# Side-chain swaps in a nanobody against a Deinococcus sigma-70 domain protein

The target is an RNA polymerase sigma-70 region 2 domain-containing protein from Deinococcus.

Target sequence: MEQDLRDIFRDPSSDQALQDSAILLQGLADGDEAALCLLHRQYAGQLLTLAMRQGLSNPEQAVEDAFMLMYRSAGCFTRCALEPSIWIIGMAFWHFRRMRSDSVGSP

Starting nanobody, numbered sequentially along the chain: QVQLVESGGGLVQAGGSLRLSCTASGRTSNIFLMAWFRQAPGKEREFLATVLLELDITYYMDSVKGRFTISRDKGKNTVYLQMDSLKPEDTAVYYCTAFRVGDEGTPYWGQGTQVTVSS

Folding the sequences together gives this model.
Amino acid sequence: MEQDLRDIFRDPSSDQALQDSAILLQGLADGDEAALCLLHRQYAGQLLTLAMRQGLSNPEQAVEDAFMLMYRSAGCFTRCALEPSIWIIGMAFWHFRRMRSDSVGSP
Amino acid sequence: QVQLVESGGGLVQAGGSLRLSCTASGRTSNIFLMAWFRQAPGKEREFLATVLLELDITYYMDSVKGRFTISRDKGKNTVYLQMDSLKPEDTAVYYCTAFRVGDEGTPYWGQGTQVTVSS
């Protein structure tokens, strides 16, 4: 688990794959749904792997919910100059952990 | 709400060390990361280092990697920044920041603590 995230933060090829991530997050903050679609294409596979490793009952839905959370929160990112992958992966993983806790008593 | 209080700033000679701390209080359960920024006079605020609270994974900007270390105390809502090999260009107000998940979209900031490195 930690190994996968360190590879993302460390990998120079992820810089090229993510070179447009800051632009996409700005588009998300501007309400551009095409930016959401492209960001989903770029990150959904990695986030699905993380969600499955958390043992969530519906990891596909957890990933979709994480992207909607990012969409609602994108204005925060654009004001902070934080590395895009930190924000994206950190927020998604926080969501997955809370879904696991919240789903224990809830259908 | 979240309140952040920084401490540990001060005057230090070049080559010296300081340890900053930041304690979060209030509604801290929605915080997914905490970070350190600094702002030197006449410059824009600069991101330095972060820790992802759920994973305890850290990330550093190249300008401070190897000299600064972020850490936290899991038994307390406290994050530290150990600053070694300080240089005059490290002179700035240092801010602790907490990023909270929610509809408000704005991170929480402390009041800042001054660090002055003399030559």
């Amino acid at each position: 688990m930690e190994q996968d995230l360190r590879d993302i933060f460390r990998d120079p090829s992820s810089d090229q794959a993510l070179q447009d991530s800051a632009i996409l997050l700005q588009g998300l903050a501007d309400g551009d749904e095409a930016a959401l679609c492209l960001l989903h294409r770029q990150y959904a596979g990695q986030l699905l792997t993380l969600a499955m490793r958390q043992g969530l009952s519906n990891p596909e839905q957890a990933v979709e919910d994480a992207f909607m959370l990012m969409y609602r929160s994108a204005g925060c990112f654009t004001r902070c100059a934080l590395e895009p992958s930190i924000w994206i992966i950190g927020m998604a993983f926080w969501h997955f952990r809370r879904m696991r806790s919240d789903s224990v008593g809830s259908p | 709400q979240v309140q952040l209080v920084e401490s540990g700033g001060g005057l230090v000679q070049a080559g010296g060390s300081l340890r900053l701390s930041c304690t979060a209080s209030g509604r801290t359960s929605n915080i997914f990361l905490m970070a350190w920024f600094r702002q030197a006079p006449g410059k824009e605020r600069e991101f330095l280092a972060t820790v992802l609270l759920e994973l305890d994974i850290t990330y550093y900007m190249d300008s401070v990697k190897g000299r600064f270390t972020i850490s936290r105390d899991k038994g307390k809502n406290t994050v530290y920044l150990q600053m070694d090999s300080l240089k005059p260009e490290d002179t700035a107000v240092y801010y602790c920041t907490a990023f909270r998940v929610g509809d408000e979209g704005t991170p929480y900031w402390g009041q800042g603590t001054q660090v002055t490195v003399s030559s």

All structures and binding effects described here are computed, not measured.

## Round 1

Q: Swapping Tyr59 to Ser in CDR2 and Val101 to Pro in CDR3 leaves predicted binding about equal to that of the starting nanobody. True or false?

A: False; the variant is predicted to bind far better. Tyr59 lies against the target's Glu83 and Ile86, whereas the small serine only grazes Leu82 and Glu83. Pro101 keeps valine's hydrophobic partners, the target's Leu69, Met91 and Trp94, and its ring may stiffen the loop there.

The nanobody also shifts position. Its Phe99 gains contact with the target's Ser73, while its Phe47, Thr50 and Leu52 leave the target's Leu82, Ile86 and Phe9, respectively. This round cannot divide the credit between the swaps. Both are kept, and the variant becomes the parent, the best design so far and the base for further swaps.

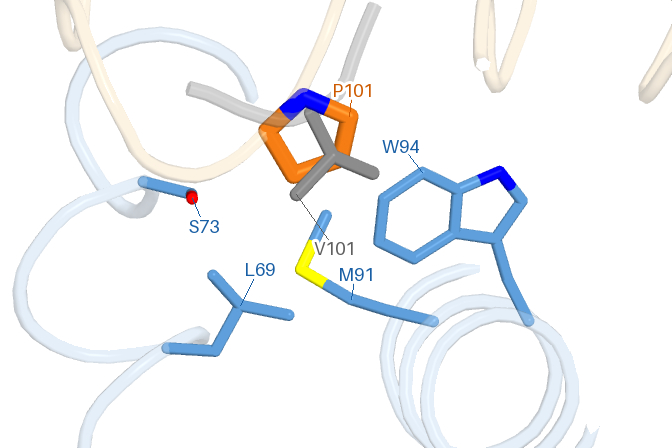
Val101 to Pro beside the target's Leu69, Ser73, Met91 and Trp94, with the old side chain gray, the new one orange and target residues blue. Here and below, any dashes link polar atoms that lie close in one sampled model; only those that persist from model to model count as bonds in the text.

## Round 2

Q: Is predicted binding preserved, improved or reduced after swapping Asn30 to Ile in CDR1?

A: Improved. Asn30 rests on the target's Trp94, and isoleucine hardly reaches that ring, so direct packing does not explain the gain. New hydrogen bonds appear elsewhere, from the backbones of the nanobody's Ile31, Gly102 and Glu104 to the target's Trp94, Ser73 and Arg72 backbone, respectively. The branched side chain may favor a loop shape that seats the nanobody better. Ile30 joins the parent.

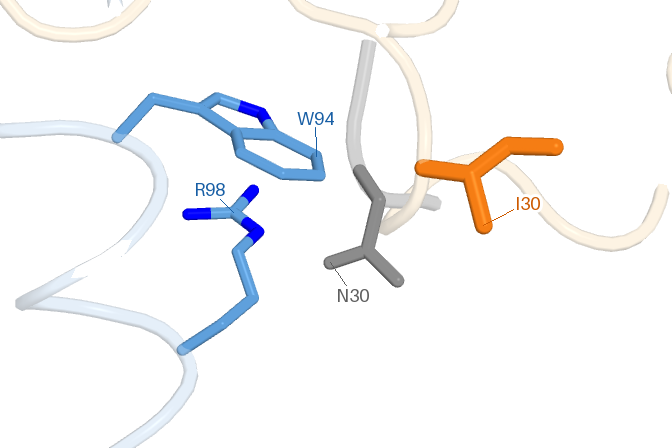
Asn30 to Ile, with the target's Trp94 and Arg98.

## Round 3

Q: Is swapping Ile31 to Leu in CDR1 and Glu54 to Asp in CDR2 likely to make the nanobody stickier toward the target?

A: Yes, it is predicted to be stickier. Position 31 bonds to the target's Trp94 through its backbone with either side chain. In the current parent, Glu54 lies against the target's Phe93 and Trp94 and forms salt bridges with Arg97 and Arg98. Aspartate, one carbon shorter, touches Phe93 and Arg97 and pairs its charge with Arg97 alone.

A shorter, less flexible acid may suit this spot, though the paired swaps leave the cause open. Both carry forward.

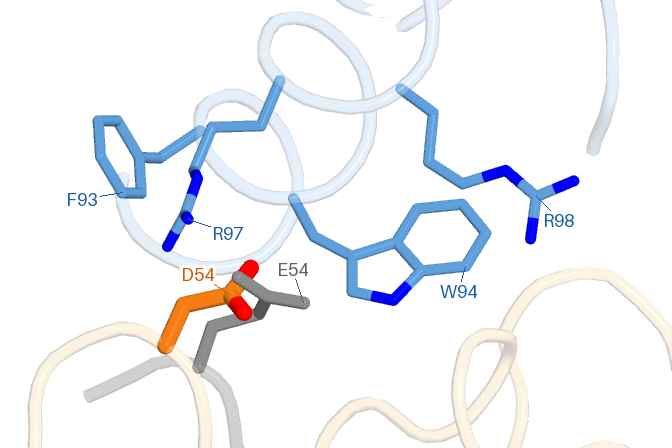
Glu54 to Asp, with the target's Phe93, Trp94, Arg97 and Arg98.

## Round 4

Q: Would swapping Pro107 to Asp in CDR3 help or hurt the modelled interaction?

A: It helps. Proline only brushes the target's Arg79, while aspartate offers an opposite charge and forms a salt bridge, the likeliest source of the gain. The nanobody's Ser29 also gains a backbone hydrogen bond to the target's Arg97.

The predicted improvement comes even though the nanobody's Leu33 loses the target's Cys80 and its Arg27 moves near the target's like-charged Arg98. Asp107 enters the parent.

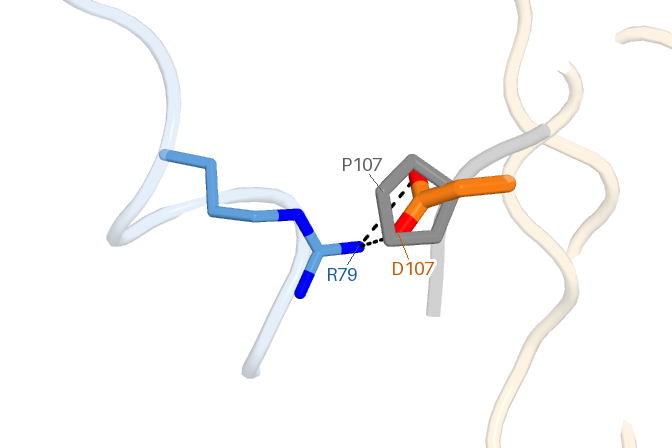
Pro107 to Asp, with the target's Arg79.

## Round 5

Q: Is predicted binding lost on swapping Gly102 to Ser and Glu104 to Gly in CDR3?

A: No, it is about the same. Position 102 bonds to the target's Ser73 through its backbone, which serine can do as well as glycine. Glu104 now makes only glancing contact with the target's Arg72, as does its replacement, so the acid probably contributes little. With no clear gain, the parent stays.

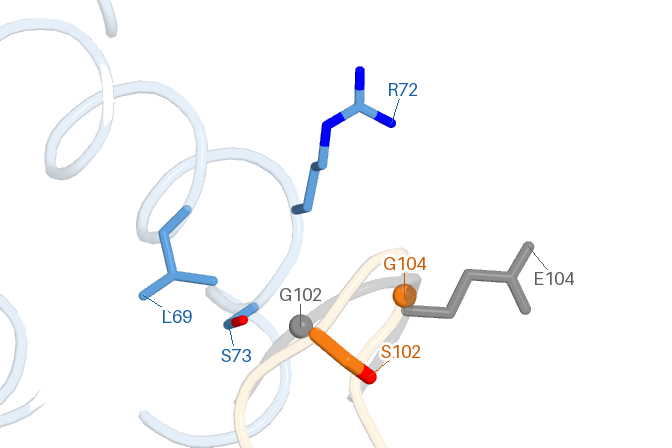
Gly102 to Ser and Glu104 to Gly, with the target's Leu69, Arg72 and Ser73.

## Round 6

Q: If I swap Phe99 to Leu and Pro101 to Val in CDR3, does predicted binding go down?

A: Yes, it drops sharply. Phe99 covers the target's Ser73 and Cys76, but the smaller leucine reaches only Cys76. Valine meets the same target residues as proline, yet lacks the ring that restrains the backbone.

In CDR1, two backbone hydrogen bonds disappear: Ser29 to the target's Arg97, and Ile30 to its Trp94. New links to the target's Arg98 and Arg79 evidently do not compensate. Either swap could be responsible, and neither is kept.

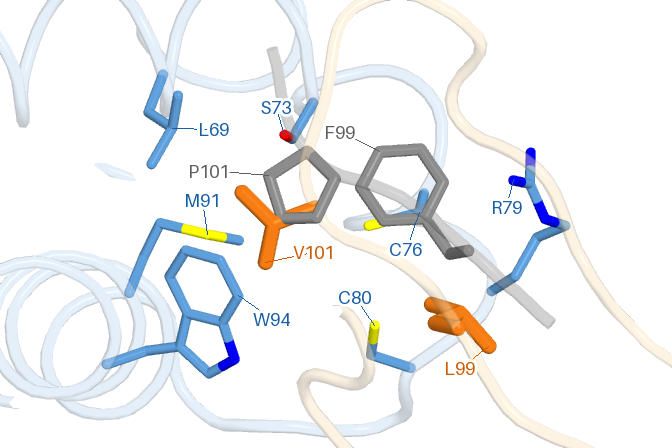
Pro101 to Val and Phe99 to Leu, with the target's Leu69, Ser73, Cys76, Arg79, Cys80, Met91 and Trp94.

## Round 7

Q: The variant with Asp54 to Glu in CDR2 and the parent are predicted to bind about equally. True or false?

A: False; the variant is predicted to bind worse. Aspartate both rests against the target's Arg97 and forms a salt bridge with it, whereas the longer glutamate pairs with Arg98. The nanobody's Ser29 likewise switches to Arg98, and its Ile30 loses the bond to the target's Trp94.

The charge is unchanged, so side-chain length seems to matter, which suggests that Asp54 contributed in round 3. The parent keeps it.

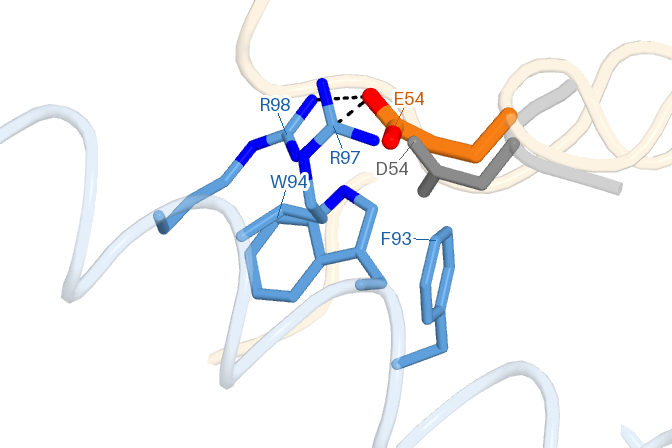
Asp54 to Glu, with the target's Phe93, Trp94, Arg97 and Arg98.

## Round 8

Q: Does swapping Asp103 to Tyr and Glu104 to Asp in CDR3 preserve, improve or reduce predicted binding?

A: It roughly preserves it. Both original acids only skim the target's Arg72. Tyr103 does no more, and Asp104 finds no lasting contact. These side chains appear to sit at the edge of the interface, where their chemistry matters little. The parent is unchanged.

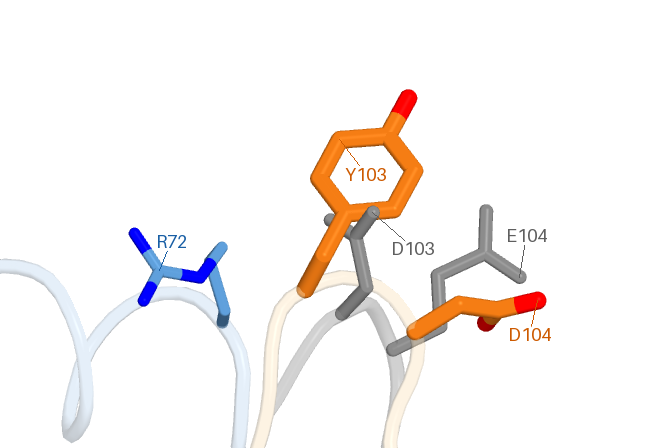
Asp103 to Tyr and Glu104 to Asp, with the target's Arg72.

## Round 9

Q: Are the swaps Ser29 to Trp in CDR1 and Pro101 to Met in CDR3 likely to make the nanobody stickier?

A: No, it is likely less sticky. The long methionine keeps proline's partners and also reaches the target's Ser73 and Trp87. The backbone bond from position 29 moves from the target's Arg97 to Arg98, and the nanobody's Ile30 loses its bond to Trp94.

The extra contacts, including the nanobody's Leu33 with the target's Cys80 and Phe99 with Arg79, may come at the price of a poorer overall fit. Both swaps are dropped.

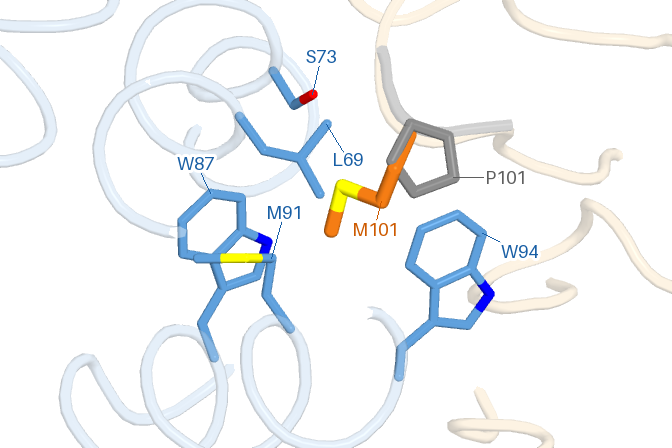
Pro101 to Met, with the target's Leu69, Ser73, Trp87, Met91 and Trp94.

## Round 10

Q: In the prediction, would swapping Leu52 to Phe in CDR2 and Gly102 to Leu in CDR3 help or hurt?

A: It hurts a great deal. Leu52 sits against the target's Leu82, while the larger phenylalanine lies on Gly90 instead. Leu102 leans on the target's Trp94 and gives up glycine's backbone bond to Ser73, which the nanobody's Pro101 takes over.

Serine was tolerated at 102 in round 5, so added bulk may be the trouble, but the two swaps cannot be separated. The parent stands.

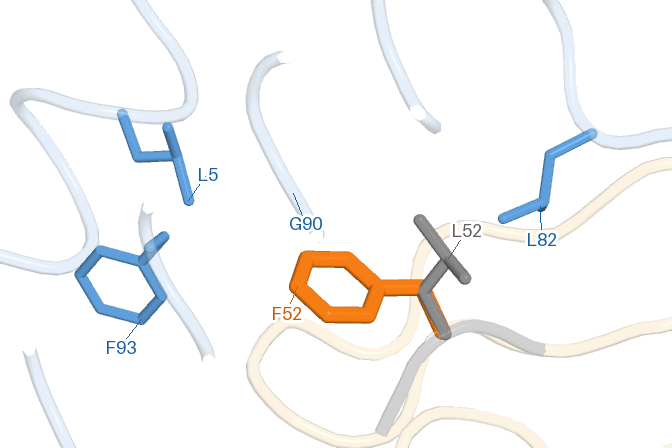
Leu52 to Phe, with the old binder laid onto the new pose and the target's Leu5, Leu82, Gly90 and Phe93 drawn.

## Round 11

Q: Is predicted binding lost when Pro101 to Met is the only swap?

A: Yes, it declines steeply. Methionine still touches the target's Leu69, Met91 and Trp94 and adds Ser73, but the CDR1 bonds from Ser29 to Arg97 and Ile30 to Trp94 break again. Links to the target's Arg98 and Arg79 appear instead.

This swap isolates position 101 and suggests that proline's compact, rigid shape matters more than hydrophobic reach. The milder decline in round 9 hints that Trp29 offsets some of the cost. Pro101 stays.

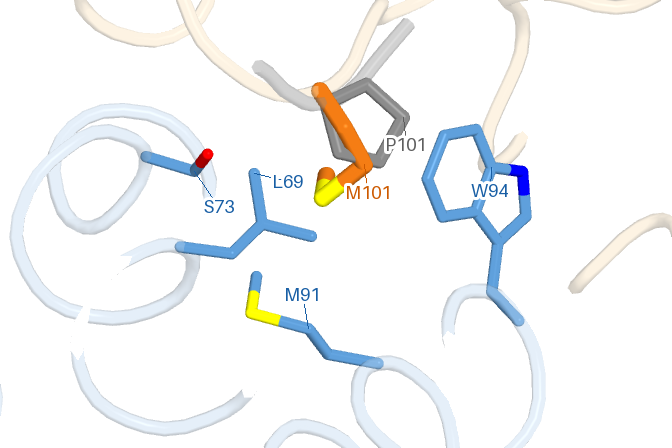
Pro101 to Met, with the target's Leu69, Ser73, Met91 and Trp94.

## Round 12

Q: If I introduce Asp54 to Glu together with Pro101 to Val, does predicted binding fall?

A: Yes, it falls a long way. Here glutamate keeps the salt bridge to the target's Arg97 and also touches Phe93 and Trp94, while valine retains proline's partners. Even so, the same two CDR1 bonds are lost.

The drop exceeds that of Glu54 alone, so valine probably adds its own cost, consistent with a role for proline's rigidity. Neither swap carries forward.

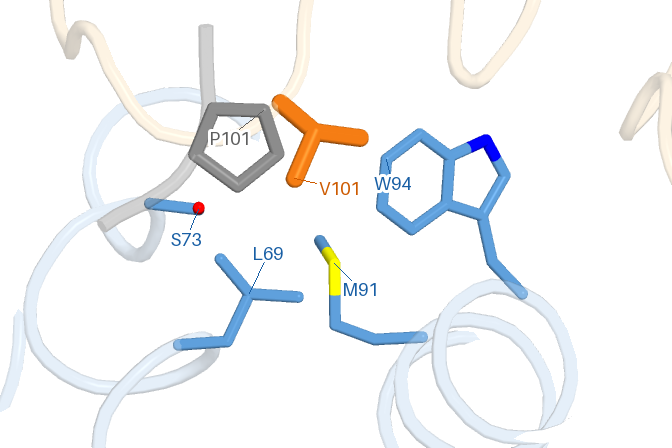
Pro101 to Val, with the target's Leu69, Ser73, Met91 and Trp94.

## Round 13

Q: Swapping Asp54 to Tyr gives about the same predicted binding as the parent. True or false?

A: False; predicted binding is weaker. Tyrosine spreads over the target's Phe93, Trp94 and Arg97, but as a neutral residue it cannot form the salt bridge. The nanobody's Leu55 and Ile57 pick up the target's Phe9, while Ser29 and Ile30 lose their backbone bonds.

Taken with the glutamate results, this suggests that the position favors a side chain both short and acidic. The parent keeps Asp54.

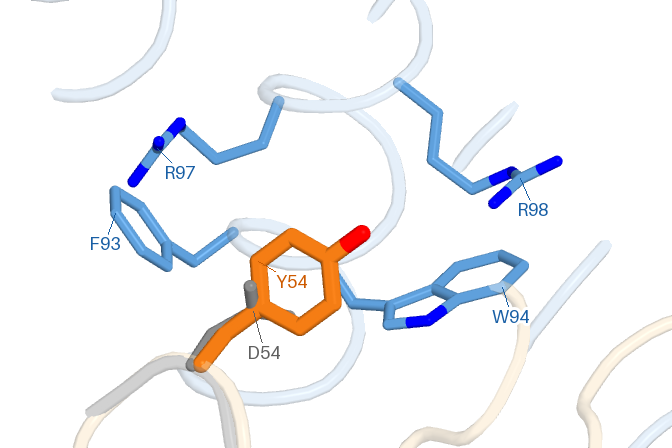
Asp54 to Tyr, with the old binder laid onto the new pose and the target's Phe93, Trp94, Arg97 and Arg98 drawn.

## Round 14

Q: Is predicted binding preserved, improved or reduced by Asp54 to Glu plus Ser59 to Tyr, both in CDR2?

A: Greatly reduced. Ser59 hydrogen-bonds to the backbone of the target's Ala81 and nestles against Leu82. Tyrosine covers Leu82, Glu83 and Ile86 but forfeits that bond. Glu54 forms salt bridges with both Arg97 and Arg98 of the target, while the nanobody's Ser29 moves to Arg98 and its Ile30 releases Trp94.

Since Glu54 alone costs less, the small polar serine probably fits this target loop better than a bulky ring. The parent is retained.

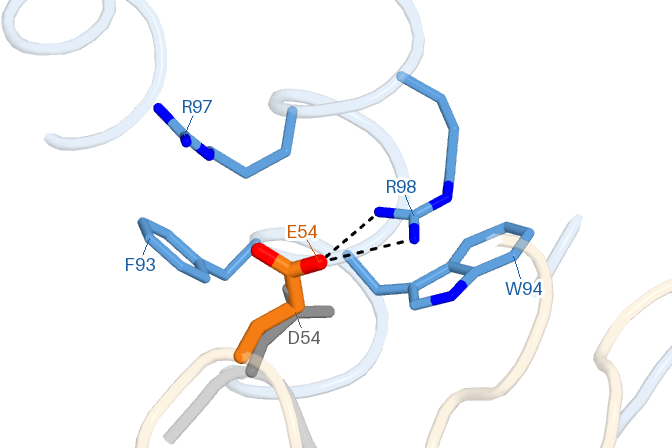
Asp54 to Glu, with the target's Phe93, Trp94, Arg97 and Arg98.

## Round 15

Q: Should we expect a stickier nanobody from Asp54 to Glu in CDR2 with Glu104 to Leu in CDR3?

A: No, it is expected to be less sticky. This time Glu54 touches only the target's Phe93 and forms no salt bridge, and the Ser29 and Ile30 bonds are again missing. Leu104 remains as marginal to the target's Arg72 as glutamate was.

The decline resembles that of round 7, making position 54 the likely cause. Both swaps are set aside.

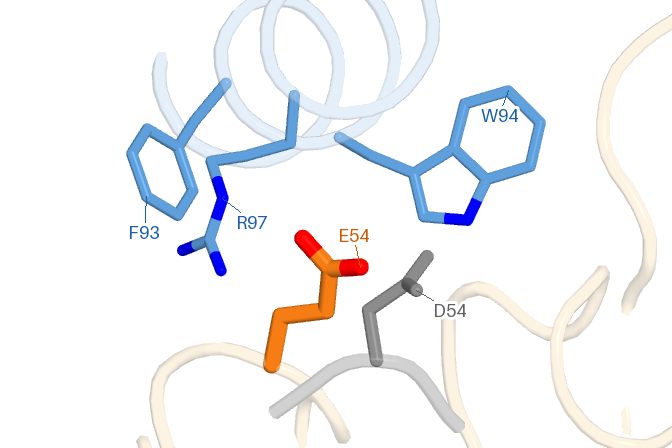
Asp54 to Glu, with the target's Phe93, Trp94 and Arg97.

## Round 16

Q: Would swapping Ile30 to Ala and Phe32 to Leu in CDR1 help or hurt predicted binding?

A: It hurts. Ala30 keeps the backbone bond to the target's Trp94, although the nanobody's neighboring Leu31 loses its own. Phe32 spans the target's Cys76, Trp87, Gly90, Met91 and Trp94, whereas leucine reaches only Met91 and Trp94. The nanobody's Leu52 gains contact with Gly90.

Losing the broad aromatic ring is a plausible cause, though Ala30 may contribute. The parent stays.

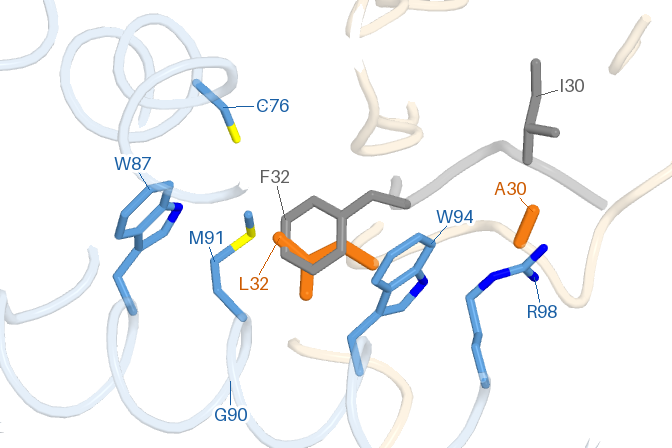
Phe32 to Leu and Ile30 to Ala, with the target's Cys76, Trp87, Gly90, Met91, Trp94 and Arg98.

## The best design

The best design is the parent formed in round 4, which carries Ile30, Leu31, Asp54, Ser59, Pro101 and Asp107. Its interface is modelled with confidence, and it is predicted to bind far better than the starting nanobody.

Final sequence: QVQLVESGGGLVQAGGSLRLSCTASGRTSILFLMAWFRQAPGKEREFLATVLLDLDITSYMDSVKGRFTISRDKGKNTVYLQMDSLKPEDTAVYYCTAFRPGDEGTDYWGQGTQVTVSS

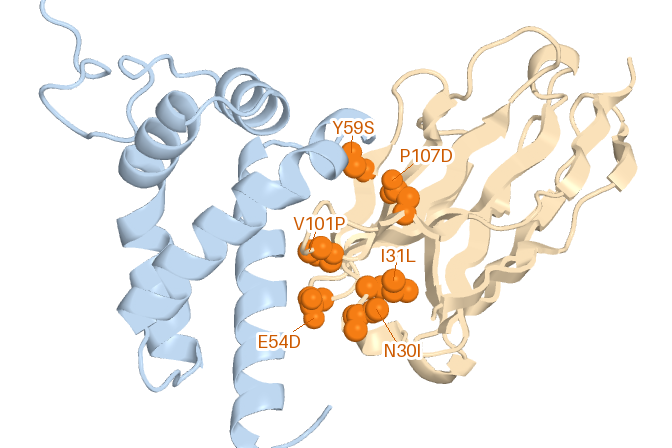
The whole final complex, with the target pale blue, the nanobody pale orange and side chains that differ from the start as orange spheres.

## What this target wants from a binder

The predictions favor compact, well-fitted packing on the helical surface around the target's Met91 and Trp94. On the nanobody, that means a rigid proline at 101 and, on evidence from paired swaps, aromatic rings at 32 and 99. CDR1 does best in a shape that lets the backbone of 29 bond to the target's Arg97, and those of 30 and 31 to Trp94, with isoleucine preferred over asparagine at 30.

Around this core, the predictions favor aspartates at nanobody positions 54 and 107, facing the target's Arg97 and Arg79. They also favor a small polar residue at 59, beside the target's Ala81 and Leu82. Glycine or serine at 102 keeps the backbone bond to the target's Ser73, while 103 and 104 appear tolerant.

They argue against glutamate or tyrosine at 54, methionine or valine at 101, tyrosine at 59, and enlarging 52 and 102 together. Several of these swaps add contacts yet weaken predicted binding, so the models favor preserving the fit of the loops over simply touching more of the target.